User: A loop cysteine marks this site on a thioredoxin-like fold domain-containing protein from the PVC group.

The target is MRKIQVLGAGCSKCRTLAANAEQAVTDAGVEGEVVKVQEIADILAFDGVRALPALAVDGEVKACGRVLSPDEIRKLIG

The starting minibinder is NNLSEKNRKKVLILLEAIRDALKDDDPAVGIRFAVRAFDYIKGLVKEVDPELADKIEYLIERRNDPSFIDNAFDLVDEIKKIYQ

Model: Every structure here is modeled, so read each binding effect as a prediction, not a measurement. Residues are the binder's unless labelled as the target's.

User: What is expected from K to I at position 10, D to M at 20 and A to I at 37? K10 rests on target L44, while D20 and A37 graze target L52 and I40, respectively.

Model: Binding is likely much impaired. M20 reaches target K13, but I10 barely meets target L44, F33 leaves target I40 and D24 stops packing against target C11. The losses probably outweigh the gains.

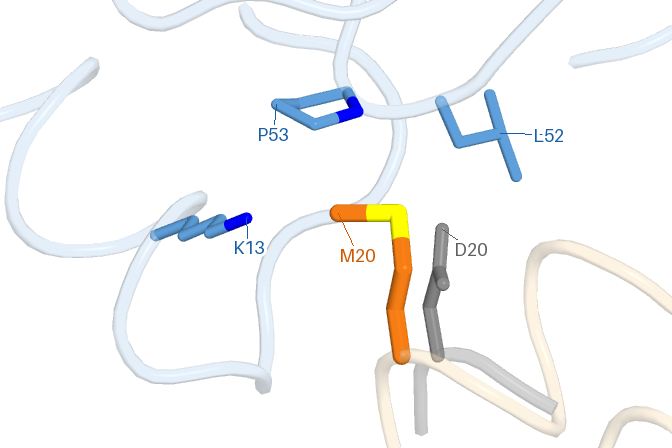
D to M at position 20 (old side chain gray, new orange) near target K13, L52 and P53 (blue). Each close-up shows one of several predicted models, with close polar atoms joined by dashes; a bond that most other predictions lack is treated as absent in the text.

User: Would binding strengthen with I to A at position 13, D to E at 24 and A to L at 37? I13 touches target R50; loop residue D24 touches target C11 and hydrogen-bonds to target S12.

Model: No, it is predicted to weaken greatly. No reliable pose emerges, so contacts cannot explain why.

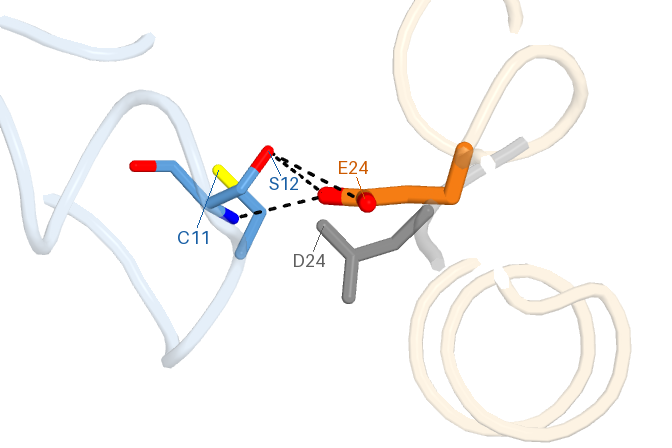
D to E at position 24, near target C11 and S12.

User: Explain the effect of D to A at position 24, V to K at 29, R to K at 36 and A to K at 37. V29 grazes target A9 and G10, and R36 target E39 and I40.

Model: They severely impair predicted binding. The pose is uncertain, though alanine cannot make aspartate's side-chain hydrogen bonds.

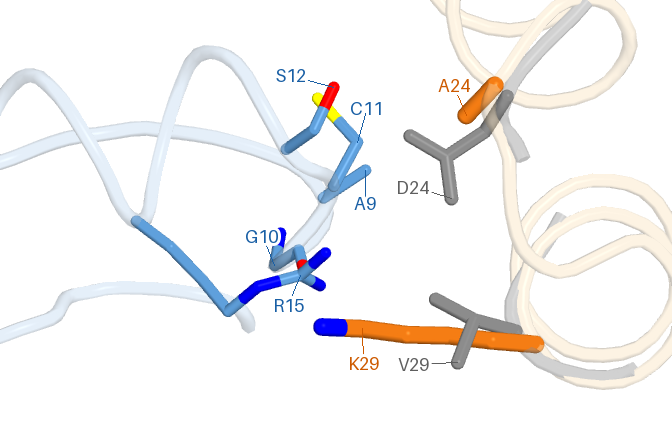
D to A at position 24 and V to K at 29, overlaid on the earlier pose near target A9 through S12.

User: Good or bad: I to W at position 13, L to Y at 14 and A to E at 37? L14, on the first helix, nestles against target I40 and L44.

Model: Very bad, by prediction, with no convincing pose. Bulky rings and an acid may suit this hydrophobic patch poorly.

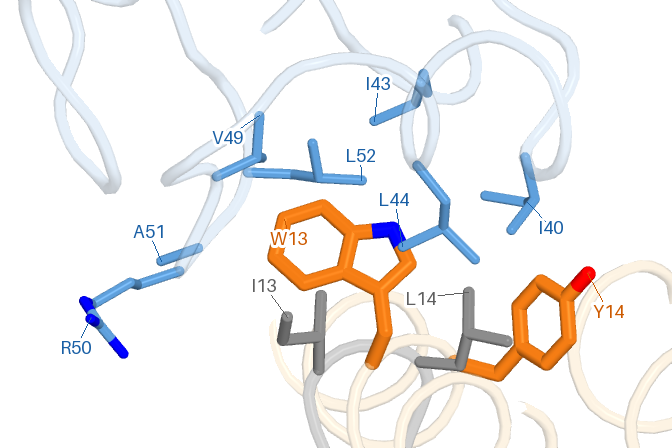
I to W at position 13 and L to Y at 14, near target I40, L44 and R50.

User: Classify N to D at position 7, K to H at 10 and V to T at 29. N7 has no steady contact, K10 meets target L44, and V29 skims the target's cysteine loop.

Model: Enhancing, by prediction; this variant becomes the current lead. H10 keeps target L44, T29 settles against target G10 and C11, and D26 gains a salt bridge to target R15. A closer fit around the cysteine may explain it, though no mutation is isolated.

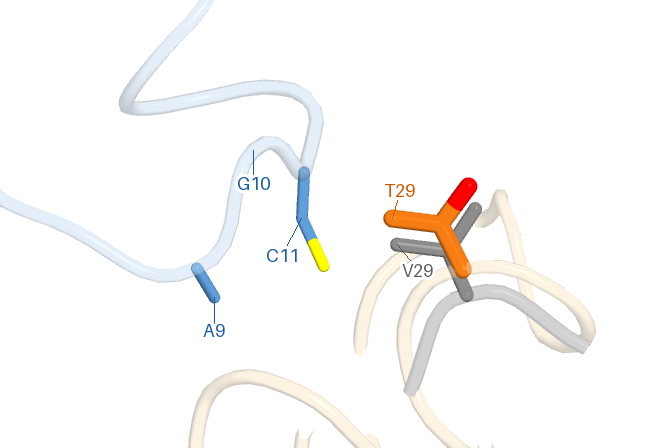
V to T at position 29, near target A9, G10 and C11.

User: Is affinity gained or lost with K to L at position 23, E to D at 61 and F to L at 73? These sit on the first, third and fourth helices, without steady target contacts.

Model: Predicted affinity is gained, making this the current lead. The new residues also stay off the target, so contacts do not explain it.

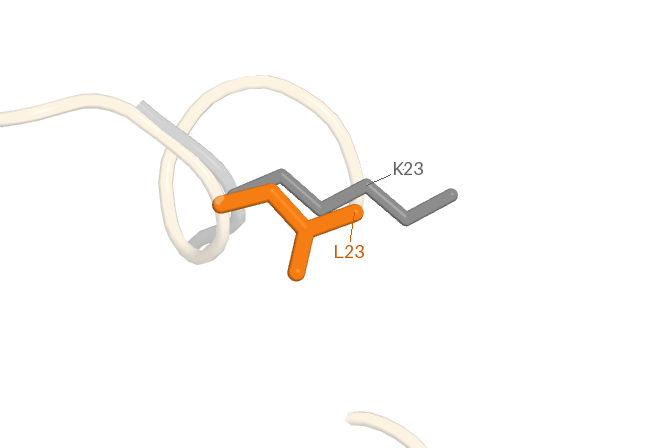
K to L at position 23, with no target residue close enough to draw.

User: What is expected from L to F at position 14, A to S at 21, D to H at 26 and G to K at 30? A21 and G30 graze target C11; D26 pairs with target R15.

Model: Likely much weaker binding than the current lead. F14 adds target L52, but H26 loses the salt bridge and K30 lies near target R15, probably repelling it.

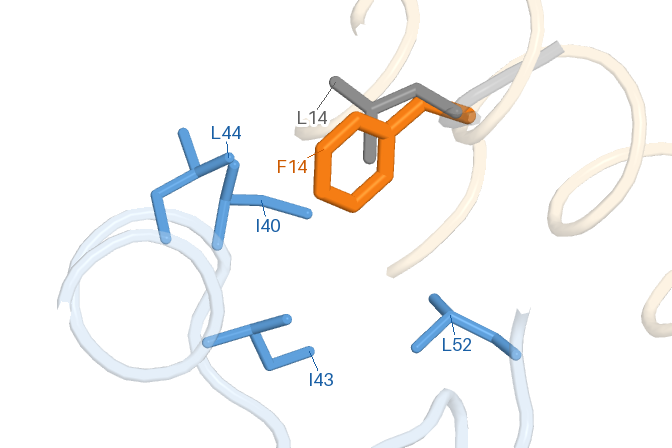
L to F at position 14, near target I40, L44 and L52.

User: Would binding strengthen with A to S at position 17, F to G at 33 and R to F at 36? A17 touches target L52; F33, on the second helix, covers target A9 and I40.

Model: No, it is expected to weaken sharply. S17 keeps its contact, but G33 has none and F36 only brushes target I40. Removing the ring at 33 probably leaves a gap.

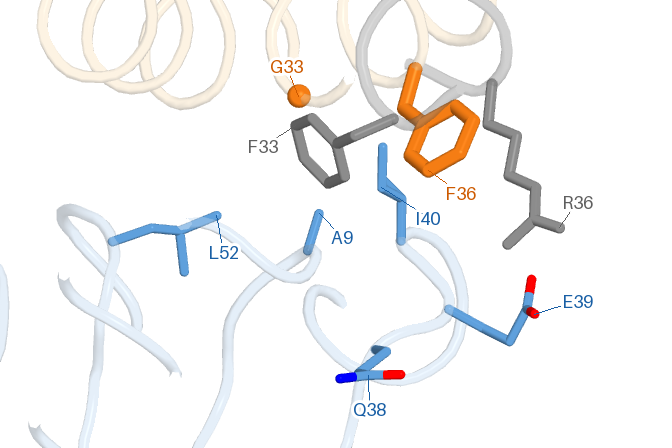
F to G at position 33 and R to F at 36, near target A9, E39 and I40.

User: Explain the effect of I to M at position 13, L to F at 14 and F to Y at 33. I13 meets target R50, and the others share target I40.

Model: They greatly impair modeled binding. M13 spreads across target V49 through L52 and F14 adds target L52, but Y33 loses target I40 and D26 its salt bridge. Extra bulk may shift the binder.

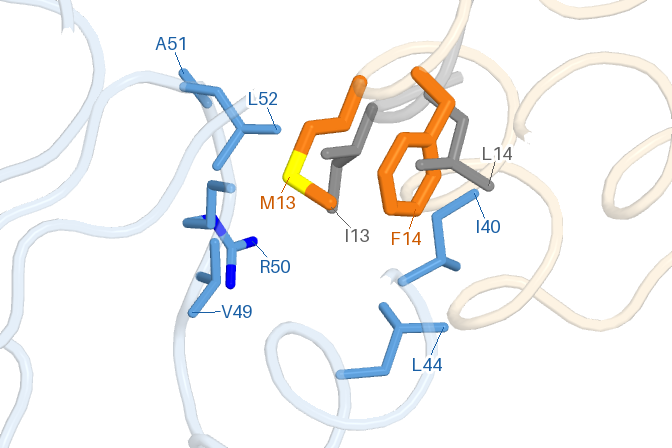
I to M at position 13 and L to F at 14, near target I40, L44, R50 and L52.

User: Good or bad: L to V at position 14, R to K at 36 and A to L at 37? All three border target I40.

Model: Very bad, the predictions say. L37 presses against target I40, but V14 loses target L44, A17 loses target L52 and D24 loosens from the cysteine loop. Redistributing bulk may tilt the helices.

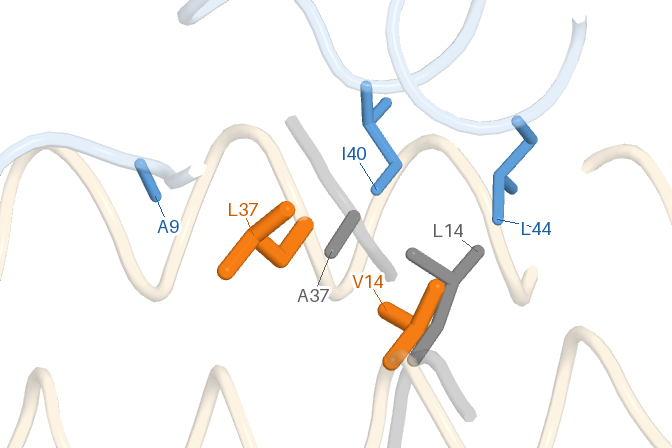
L to V at position 14 and A to L at 37, near target A9, I40 and L44.

User: Classify A to V at position 17, D to E at 24 and F to W at 33. Their present partners include target L52, S12 and I40, respectively.

Model: Strongly detrimental, as modeled. V17 keeps target L52, but E24 loses target S12 and W33 loses target I40, suggesting that the larger side chains fit poorly.

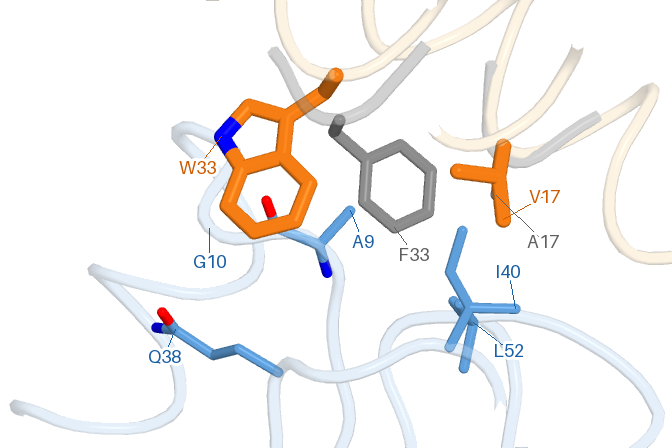
F to W at position 33 and A to V at 17, near target A9, I40 and L52.

User: Is affinity gained or lost with A to D at position 17, A to M at 21 and D to E at 24? A17 faces target L52, the others the cysteine loop.

Model: Much predicted affinity is lost. M21 meets target A9 and C11, and E24 hydrogen-bonds to target S12, but D26 loses its salt bridge. D17 also puts charge against hydrophobic target L52, probably at a cost.

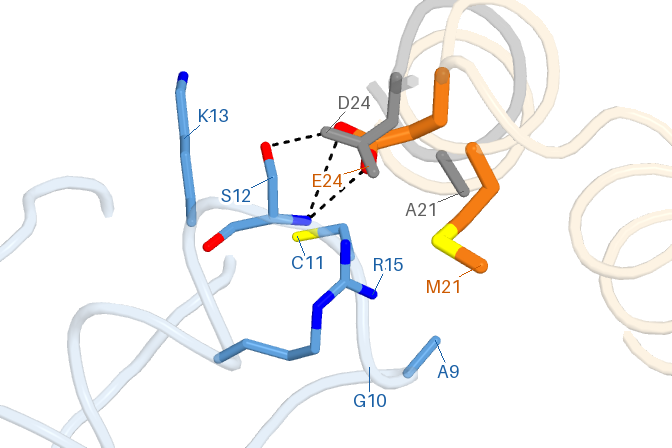
D to E at position 24 and A to M at 21, near target A9, C11 and S12.

User: What is expected from A to R at position 21, D to E at both 24 and 25, and F to L at 33? D25 pairs with target R15; the others border the cysteine loop.

Model: Binding is likely far weaker. E24 turns to target K13, E25 takes over target C11 and S12, and L33 merely skims target A9. The binder's loop seems to slip out of register.

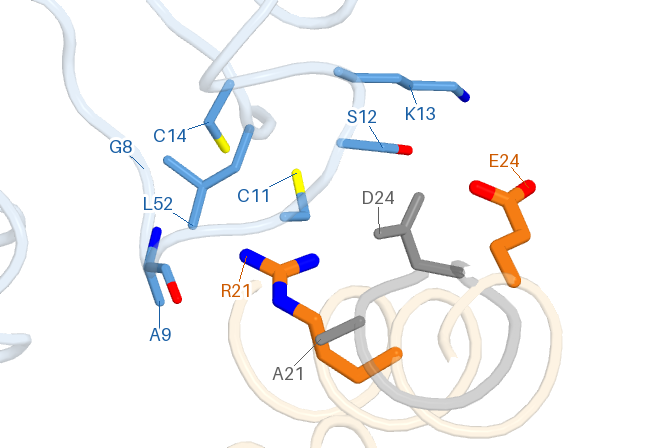
D to E at position 24 and A to R at 21, near target C11, S12 and K13.

User: Would binding strengthen with K to R at position 6, E to D at 16, R to K at 36 and E to N at 47? Only R36 reaches the target, grazing its E39 and I40.

Model: Yes, it is predicted to strengthen, and this becomes the current lead. K36 forms a salt bridge with target E39, while the others make no steady contact. That bridge plausibly helps, but the mutation is not isolated and also appears in two much weaker variants.

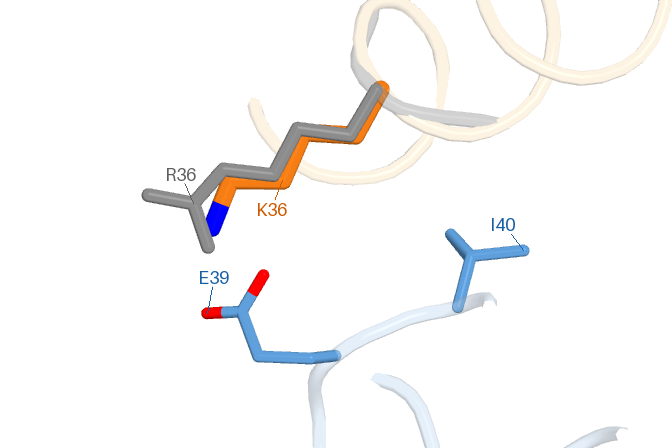
R to K at position 36, near target E39 and I40.

User: Explain the effect of I to D at position 13, A to L at 21, D to T at 24 and F to I at 33. I13 touches target R50, the rest the cysteine loop.

Model: They severely impair computed binding. Without a dependable pose, lost packing and hydrogen bonds are only a guess.

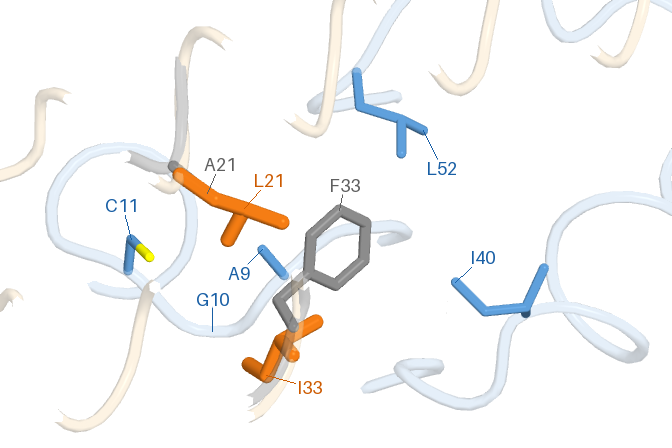
F to I at position 33 and A to L at 21, overlaid on the earlier pose near target A9, C11 and I40.

User: Good or bad: D to N at position 20, D to Y at 25 and D to L at 26? D20 grazes target K13 and L52; the others pair with target R15.

Model: Very bad for predicted binding. All three replacements make only glancing contact and both salt bridges vanish, suggesting that this basic patch favors acids.

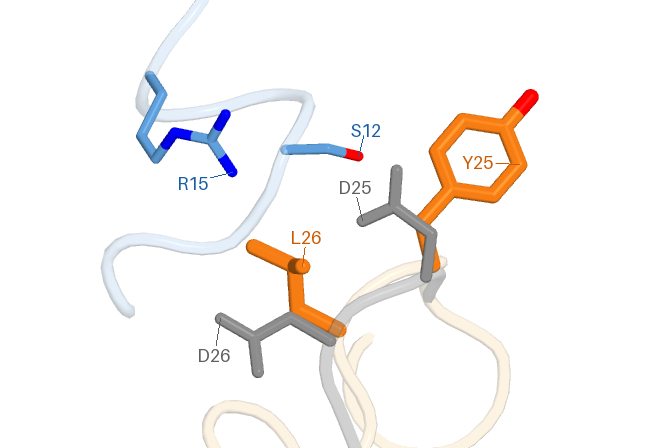
D to Y at position 25 and D to L at 26, near target S12 and R15.

User: Classify D to N at position 24, F to W at 33 and Y to W at 40. D24 holds target S12, F33 target A9 and I40, and Y40 target I40, A41 and L44.

Model: Strongly detrimental, by prediction. Both tryptophans keep those partners, but N24 loses the hydrogen bonds and L14 leaves target L44. Asparagine may suit the start of the target's helix less well than negatively charged aspartate.

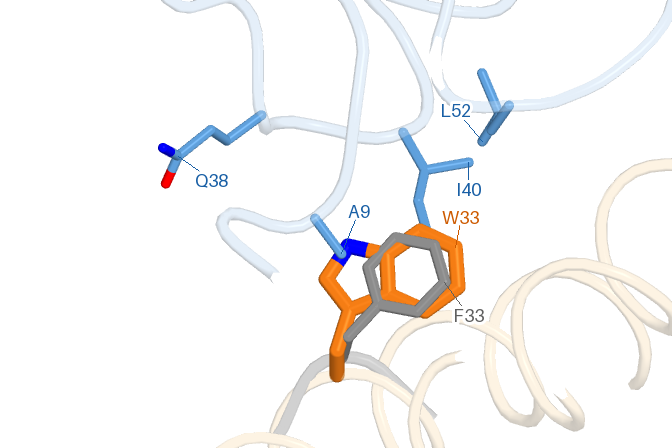
F to W at position 33, near target A9 and I40.

User: Which design comes out best, and what does this target want?

Model: The current lead, predicted to bind far better than the start. It carries R6, D7, H10, D16, L23, T29, K36, N47, D61 and L73.

Its sequence is NNLSERDRKHVLILLDAIRDALLDDDPATGIRFAVKAFDYIKGLVKNVDPELADKIEYLIDRRNDPSFIDNALDLVDEIKKIYQ

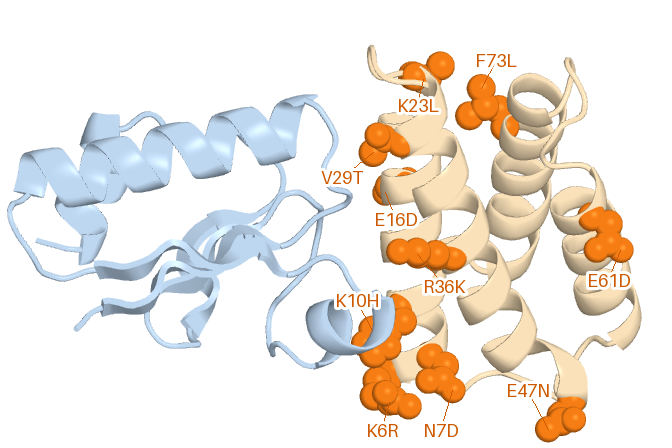
The final complex, with the target pale blue, the binder pale orange and mutated side chains as orange spheres.

The predictions favor closely fitted, mostly hydrophobic helix faces: L14, F33, small A37 and Y40 around target I40, H10 beside target L44, I13 against target R50 and small A17 against target L52. Around target C11, they favor compact T29 and an aspartate at 24 that hydrogen-bonds to target S12. Complementary charges complete the interface, with D25 and D26 facing target R15 and K36 facing target E39.

They disfavor added bulk in the hydrophobic patch, charges against it, removing the loop's acids and placing a positive charge near target R15. Every variant that alters L14, D24 or F33 fares far worse, although always alongside other mutations, so each position's share remains an inference.